# An antibody Fv against ribosomal protein S24e

The target is 30S ribosomal protein S24e, a component of the small ribosomal subunit, from a Candidatus Woesearchaeota archaeon.

Target sequence: MQLTINSKKPNVLLDRTEVQGKIQFEGATPSNIILSEALSKECKSNAQLVIVKHIYTQFGTQEATFEAIVYHNLESKHKTELMTKHLKKKIDEQKKAQEATKAA

Starting Fv: VH: EVQLVESGAEVKKPGSSVKVSCKASGGSIDNYFTSWVRQAPGQGLEWMGGILPIQDVTNYAQKFQGRVTITADRSTSTVYMELSGLRSEDTAVYYCARYNPNGPGSMLSLWGRGTLVTVSS VL: QSVLTQPPSASGTPGQRVTISCSGSSSNIGSYDVYWYQQLPGTAPKLLIYRNNKRPSGVPDRFSGSKSGTSASLAISGLRSEDEADYYCATWDNSLNAVVFGGGTKLTVL

Modelled complex:
Amino acid sequence: MQLTINSKKPNVLLDRTEVQGKIQFEGATPSNIILSEALSKECKSNAQLVIVKHIYTQFGTQEATFEAIVYHNLESKHKTELMTKHLKKKIDEQKKAQEATKAA
Amino acid sequence: EVQLVESGAEVKKPGSSVKVSCKASGGSIDNYFTSWVRQAPGQGLEWMGGILPIQDVTNYAQKFQGRVTITADRSTSTVYMELSGLRSEDTAVYYCARYNPNGPGSMLSLWGRGTLVTVSS
Amino acid sequence: QSVLTQPPSASGTPGQRVTISCSGSSSNIGSYDVYWYQQLPGTAPKLLIYRNNKRPSGVPDRFSGSKSGTSASLAISGLRSEDEADYYCATWDNSLNAVVFGGGTKLTVL
């Protein structure tokens, strides 16, 4: 797998860097884990700090573009990702409540 | 506990450059985005830009693009801000600031004491 | 011409409640959390409120923050002479890719 970083945009508020780039690979599209490890090495960081947001593949090629977040520290990652988990939990609870009302 | 220790006050002539240092005493600079914020006498706070040393990425406010260079020396835990083409309106206190891992996890929660740069002929 | 608009001054007498507004846009306050800084004369700014309404340890509960739409507000109840300072709001602006500050509000305690 070859990794090319096209953009690094630090966000001081969220204490993270927004990363975009492309990968060239053989066989199956690399997993989020494999990409996270590659990104952590390239950014001289830790895979725990990396969140792969999207991998966009193109039909008929062994290339993909990606969007990822590299947090600057674990505290900032924990705070931001906790908020995302909390929102997802609220959405799931709303869906369960709607299904319960429908069944009643 | 991390403290940001800035270099001493400077007096500069118009047209010259100044390089202010900010040392992180008691901690690393590698994984923390360090910002520079200036304040002219009697004026407000103005964000100039900053650097995340481990990723070797900078972000400069548009107003200072082309005049400011922010660098880091990871071996001495020191961030530098160099401003070129100095004019009288660049007279200001220059602060370094960043995220404090030992305090509230938030934007610009740890500040240096400031470095006065005076530009006069 | 700061990106965030604050009143240039505010005043009150001891014991009163004072509010300081901070007006922005969808590219900043409308999208990101707001931070407030207190700057006592001759000192560096100090974080007063983070993430719209949270207080760091050591900041009295008479300081409170709020945000609605593209505007934020700092409230100081039980005003004291030691609160005489400059107050700045700050946030991220996605269109400028930068930290932006309000112009500052000089609070005078009469």

The site spans target Lys8 to Asp15, with Thr17, Cys43, Lys44 and part of the stretch from Val70 to Lys79. Every structure and binding effect here is computed, not measured. Numbering is sequential along each chain. Each round mutates the baseline, the best design so far; the starting Fv has no reliable modelled pose.

## CDR-H2 and CDR-H3

Round 1. What is the binding outcome of VH V57L?

Prediction: improved binding. A pose emerges, with Leu57 of CDR-H2 against target Lys8 and Pro10. Leucine's extra reach probably suits the proline ring and lysine's hydrocarbon stem. This becomes the baseline.

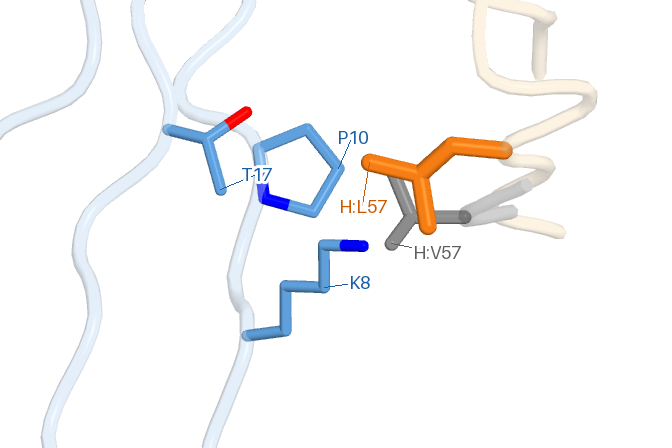
VH V57L beside target Lys8, Pro10 and Thr17, with the old side chain gray, the new orange and target residues blue. Each close-up shows one of several predicted models, with close polar atoms joined by dashes; the description keeps to bonds found in a majority of the models.

Round 2. What follows for target engagement from VH Y99R/P104Q?

Prediction: probably stronger engagement. In CDR-H3, Tyr99 rests on target Glu75, whereas Arg99 forms a salt bridge with Asp15, a plausible source of the gain. Position 104 shifts its glancing contact from target Lys79 to Glu75.

Elsewhere, VH Leu57 gains target Thr17, VH Tyr32 leaves Asn73, VH Gln55 loses its hydrogen bond to Lys8, and VL Arg51 nears the like-charged Lys79. Both mutations carry forward.

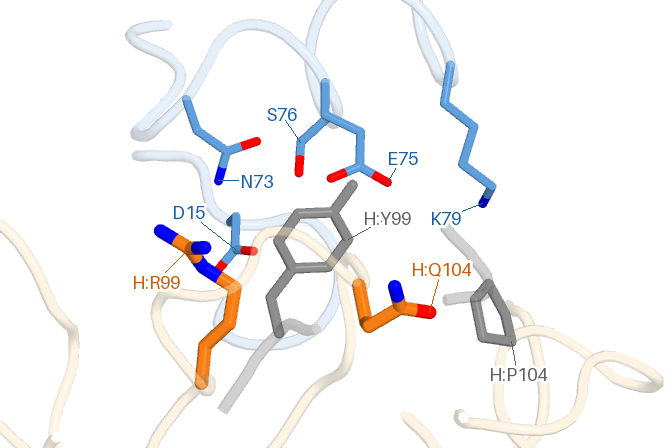
VH Y99R/P104Q with target Asp15, Glu75 and Lys79.

## Around target Val12 and Leu13

Round 3. Does VH G105R with VL Y32N reduce predicted affinity?

Prediction: yes, sharply. In the baseline, VH Gly105 grazes target Glu75 and VL Tyr32 covers Leu13; the variant has no dependable pose. Lost loop flexibility or lost aromatic packing could be responsible.

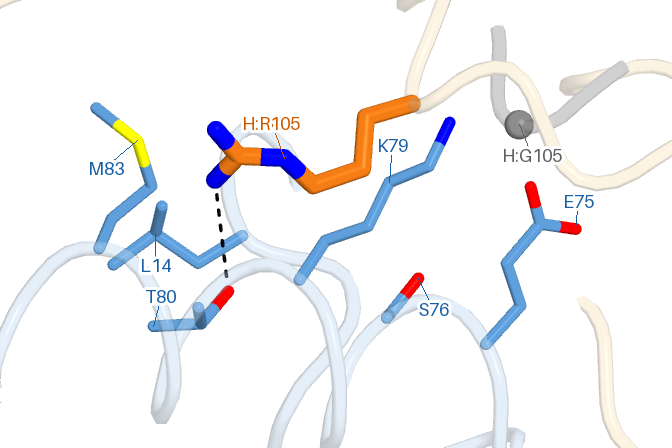
VH G105R with target Glu75, Ser76 and Lys79.

Round 4. Should we expect VH M107Y to leave binding intact, or change it?

Prediction: change it, much for the worse. Met107 of CDR-H3 lies against target Val12 and Leu13, and with tyrosine the model cannot place the Fv confidently. A rigid ring may fit poorly where a flexible chain nestles.

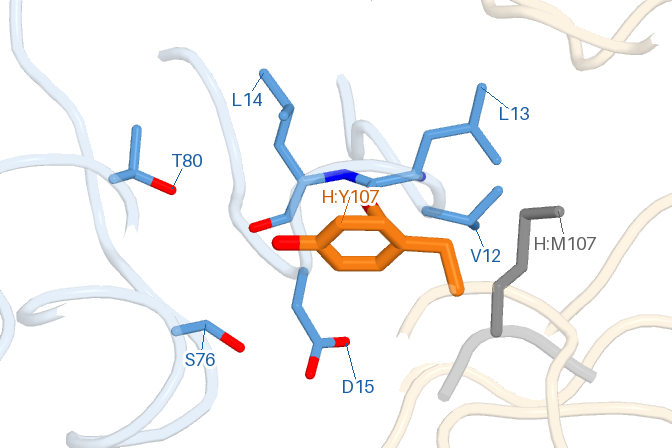
VH M107Y with target Val12, Leu13 and Leu14.

Round 5. How would you characterise binding after VH S35F?

Prediction: severely impaired. Ser35 of CDR-H1 just brushes target Val12, and phenylalanine leaves no reliable pose. There may be too little room for a ring.

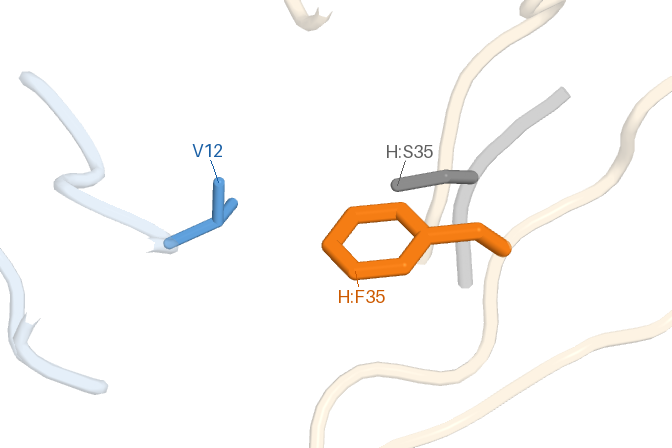
VH S35F with target Val12.

Round 6. What consequence does VL D33N/T91Y have for engagement?

Prediction: probably far weaker engagement. Asp33 in CDR-L1 and Thr91 in CDR-L3 each skim target Leu13, and the variant's placement is uncertain. Removing a charge or adding bulk could matter, but these light contacts cannot say which.

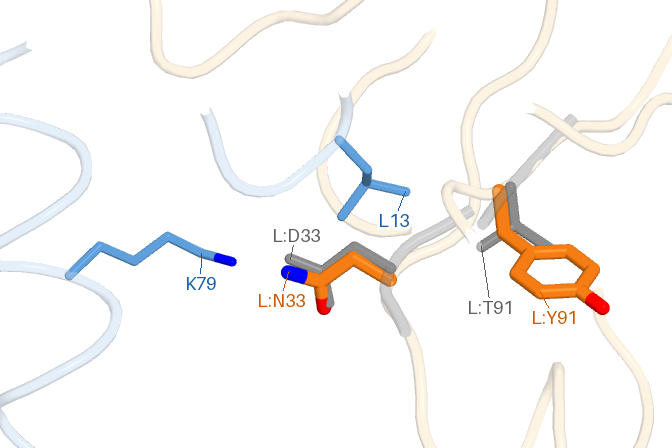
VL D33N/T91Y laid onto the earlier design's pose, with target Leu13 and Lys79.

Round 7. Does VH M107I lower predicted affinity?

Prediction: yes, greatly. Methionine's packing on target Val12 and Leu13 gives way to no trustworthy pose. Isoleucine is hydrophobic but branched; taken with tyrosine, this suggests a need for a slender, flexible chain. The round 2 baseline stands.

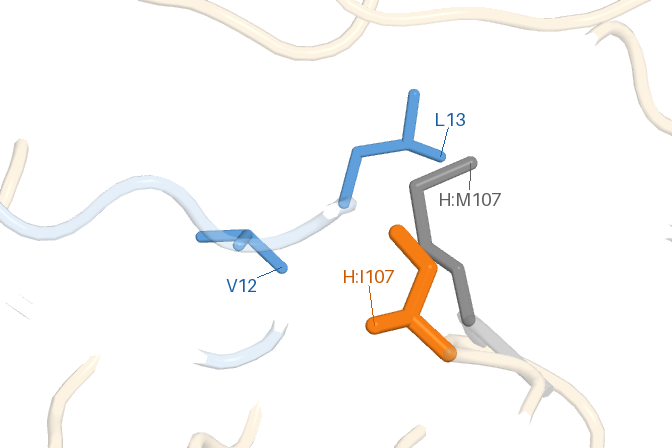
VH M107I with target Val12 and Leu13.

## VH positions 57 and 99, and CDR-L1

Round 8. Should VH L57V/R99Y preserve binding, or alter it?

Prediction: alter it, far for the worse. These reversions remove the leucine touching target Lys8, Pro10 and Thr17 and the arginine paired with Asp15. The pose dissolves, so VH Gln104, the only remaining mutation, is evidently insufficient.

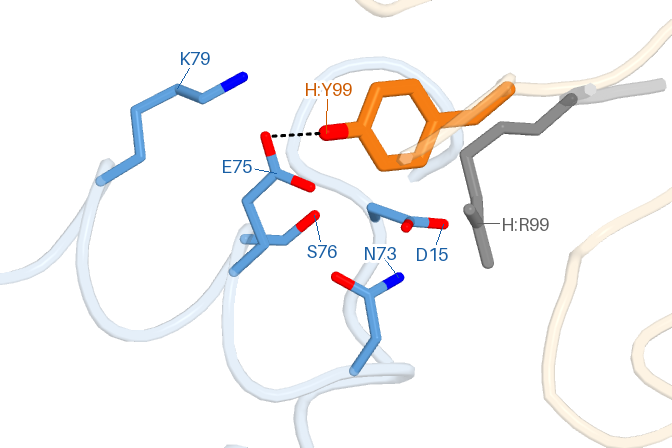
VH R99Y with target Asp15, Glu75 and Lys79.

Round 9. What is the binding outcome of VH R99Y alone?

Prediction: heavily impaired binding. With no convincing pose left, this baseline appears to depend on Arg99, probably through its bridge to target Asp15. Context matters, though: Tyr99 supports a pose in round 1, alongside VH Pro104.

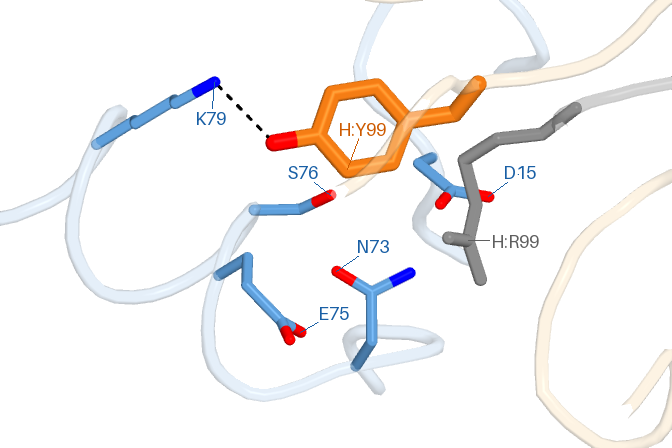
VH R99Y with target Asp15, Asn73 and Glu75.

Round 10. What does VL Y32E/D33S do to engagement?

Prediction: probably much weaker engagement. Tyr32 presses on target Leu13 and Asp33 grazes it; the variant finds no settled position. As in round 3, a polar residue replaces the ring, plausibly a poor partner for leucine, though neither round isolates that mutation.

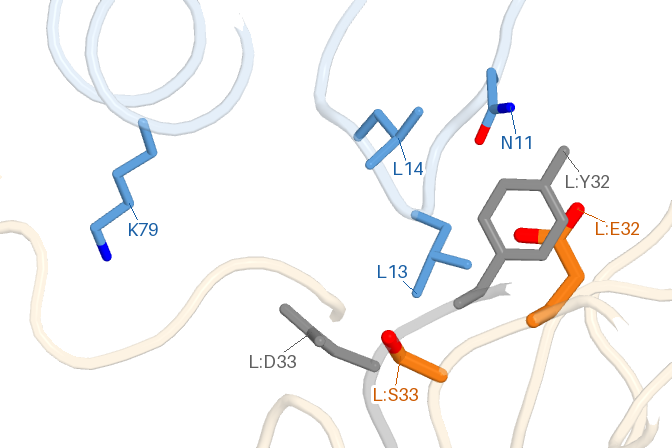
VL Y32E/D33S with target Leu13 and Lys79.

Round 11. Does VH L57F with VL Y35F reduce predicted affinity?

Prediction: yes, substantially. The baseline has VH Leu57 on target Lys8, Pro10 and Thr17, and VL Tyr35 on Leu13. One site gains bulk, the other loses a hydroxyl, and no credible pose remains. This round cannot apportion the loss.

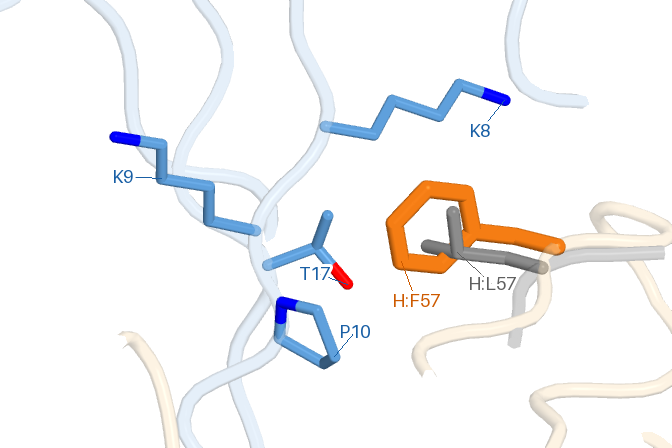
VH L57F with target Lys8, Pro10 and Thr17.

Round 12. Should we expect binding to hold or shift with VH L57E?

Prediction: shift, much for the worse. Glutamate could in principle pair with target Lys8, yet the pose is lost. Leucine's nonpolar packing there and on Pro10 and Thr17 seems more valuable. The baseline is still round 2.

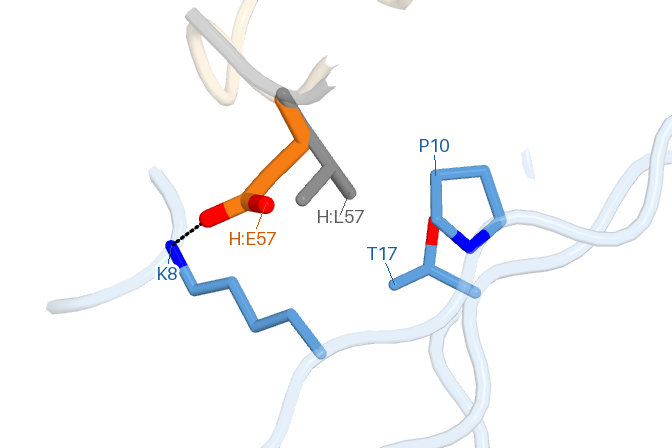
VH L57E with target Lys8, Pro10 and Thr17.

## CDR-H2 and the other loops

Round 13. How would you characterise binding after VH L52F?

Prediction: greatly improved. Both side chains contact target His72, but phenylalanine offers a broad, flat face that probably suits the histidine ring better. Nearby, VH Gln55 gains a hydrogen bond to target Thr17. This becomes the baseline.

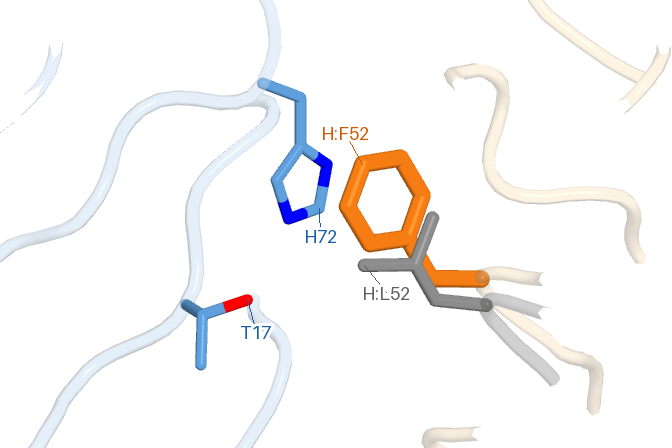
VH L52F with target Thr17 and His72.

Round 14. What follows for engagement from VH S106D with VL Y35M?

Prediction: probably stronger engagement. VH Ser106 has no consistent target contact, whereas Asp106 forms a salt bridge with Lys79, perhaps offsetting the nearby positive VL Arg51. VL Met35 keeps tyrosine's packing on target Leu13. Neither mutation is tested alone, and both join the baseline.

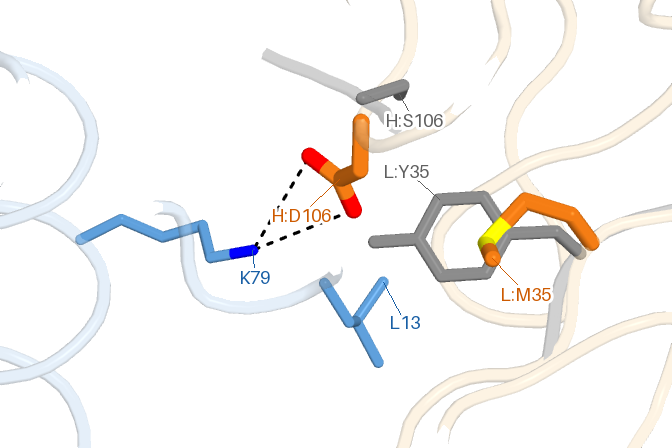
VL Y35M and VH S106D with target Leu13 and Lys79.

Round 15. Does VH S35L/N59R lower predicted affinity?

Prediction: yes, steeply. Ser35 skims target Val12 and Asn59 rests on Pro10; the variant cannot be placed reliably. Leucine may crowd position 35, as phenylalanine seems to, or arginine may be repelled by target Lys8 and Lys9.

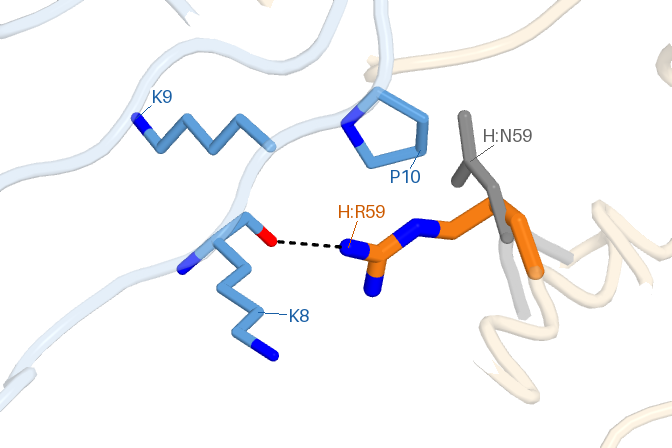
VH N59R with target Lys8, Lys9 and Pro10.

Round 16. Should VH L57F alone leave binding intact, or change it?

Prediction: change it, far for the worse, although a pose survives. Phe57 keeps target Lys8 and Thr17 and reaches Cys43 and Val70, but gives up Pro10. VH Asn59 gains a hydrogen bond to the Pro10 backbone, while VH Gln55 loses its bond to Thr17. The larger ring apparently disturbs a better arrangement.

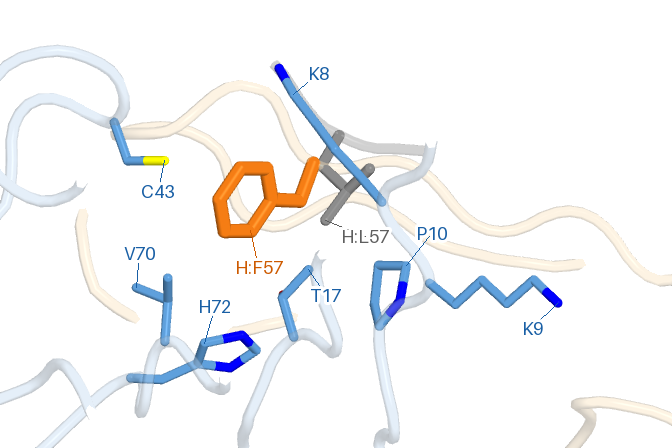
VH L57F with target Lys8, Pro10, Thr17, Cys43 and Val70.

## The interface as a whole

The best design comes from round 14 and carries VH L52F/V57L/Y99R/P104Q/S106D and VL Y35M. Its interface is confidently modelled, and its predicted binding far exceeds that of the start.

Final Fv: VH: EVQLVESGAEVKKPGSSVKVSCKASGGSIDNYFTSWVRQAPGQGLEWMGGIFPIQDLTNYAQKFQGRVTITADRSTSTVYMELSGLRSEDTAVYYCARRNPNGQGDMLSLWGRGTLVTVSS VL: QSVLTQPPSASGTPGQRVTISCSGSSSNIGSYDVMWYQQLPGTAPKLLIYRNNKRPSGVPDRFSGSKSGTSASLAISGLRSEDEADYYCATWDNSLNAVVFGGGTKLTVL

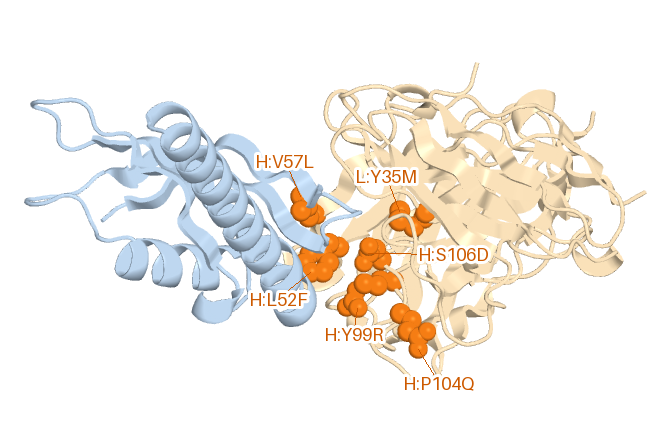
The final complex, target pale blue and binder pale orange, with side chains that differ from the start as orange spheres.

What does this target want? The predictions favor nonpolar cover for target Pro10, Val12 and Leu13, supplied by VH Phe33, Leu57 and Met107 and by VL Tyr32, Met35, Trp92 and Val99. They favor an aromatic ring at VH 52 against target His72, and the hydrogen bonds of VH Gln55 to Thr17 and the Cys43 backbone. Complementary charges complete the interface: VH Arg99 now bridges both target Asp15 and Glu75, and VH Asp106, less firmly established, pairs with Lys79.

The predictions argue against bulk at VH 35, ringed or branched replacements for VH Met107, and tyrosine in place of VH Arg99. At VH 57, leucine outperforms smaller, aromatic and acidic alternatives. Polar replacements for VL Tyr32 also look risky, although that evidence comes only from paired mutations.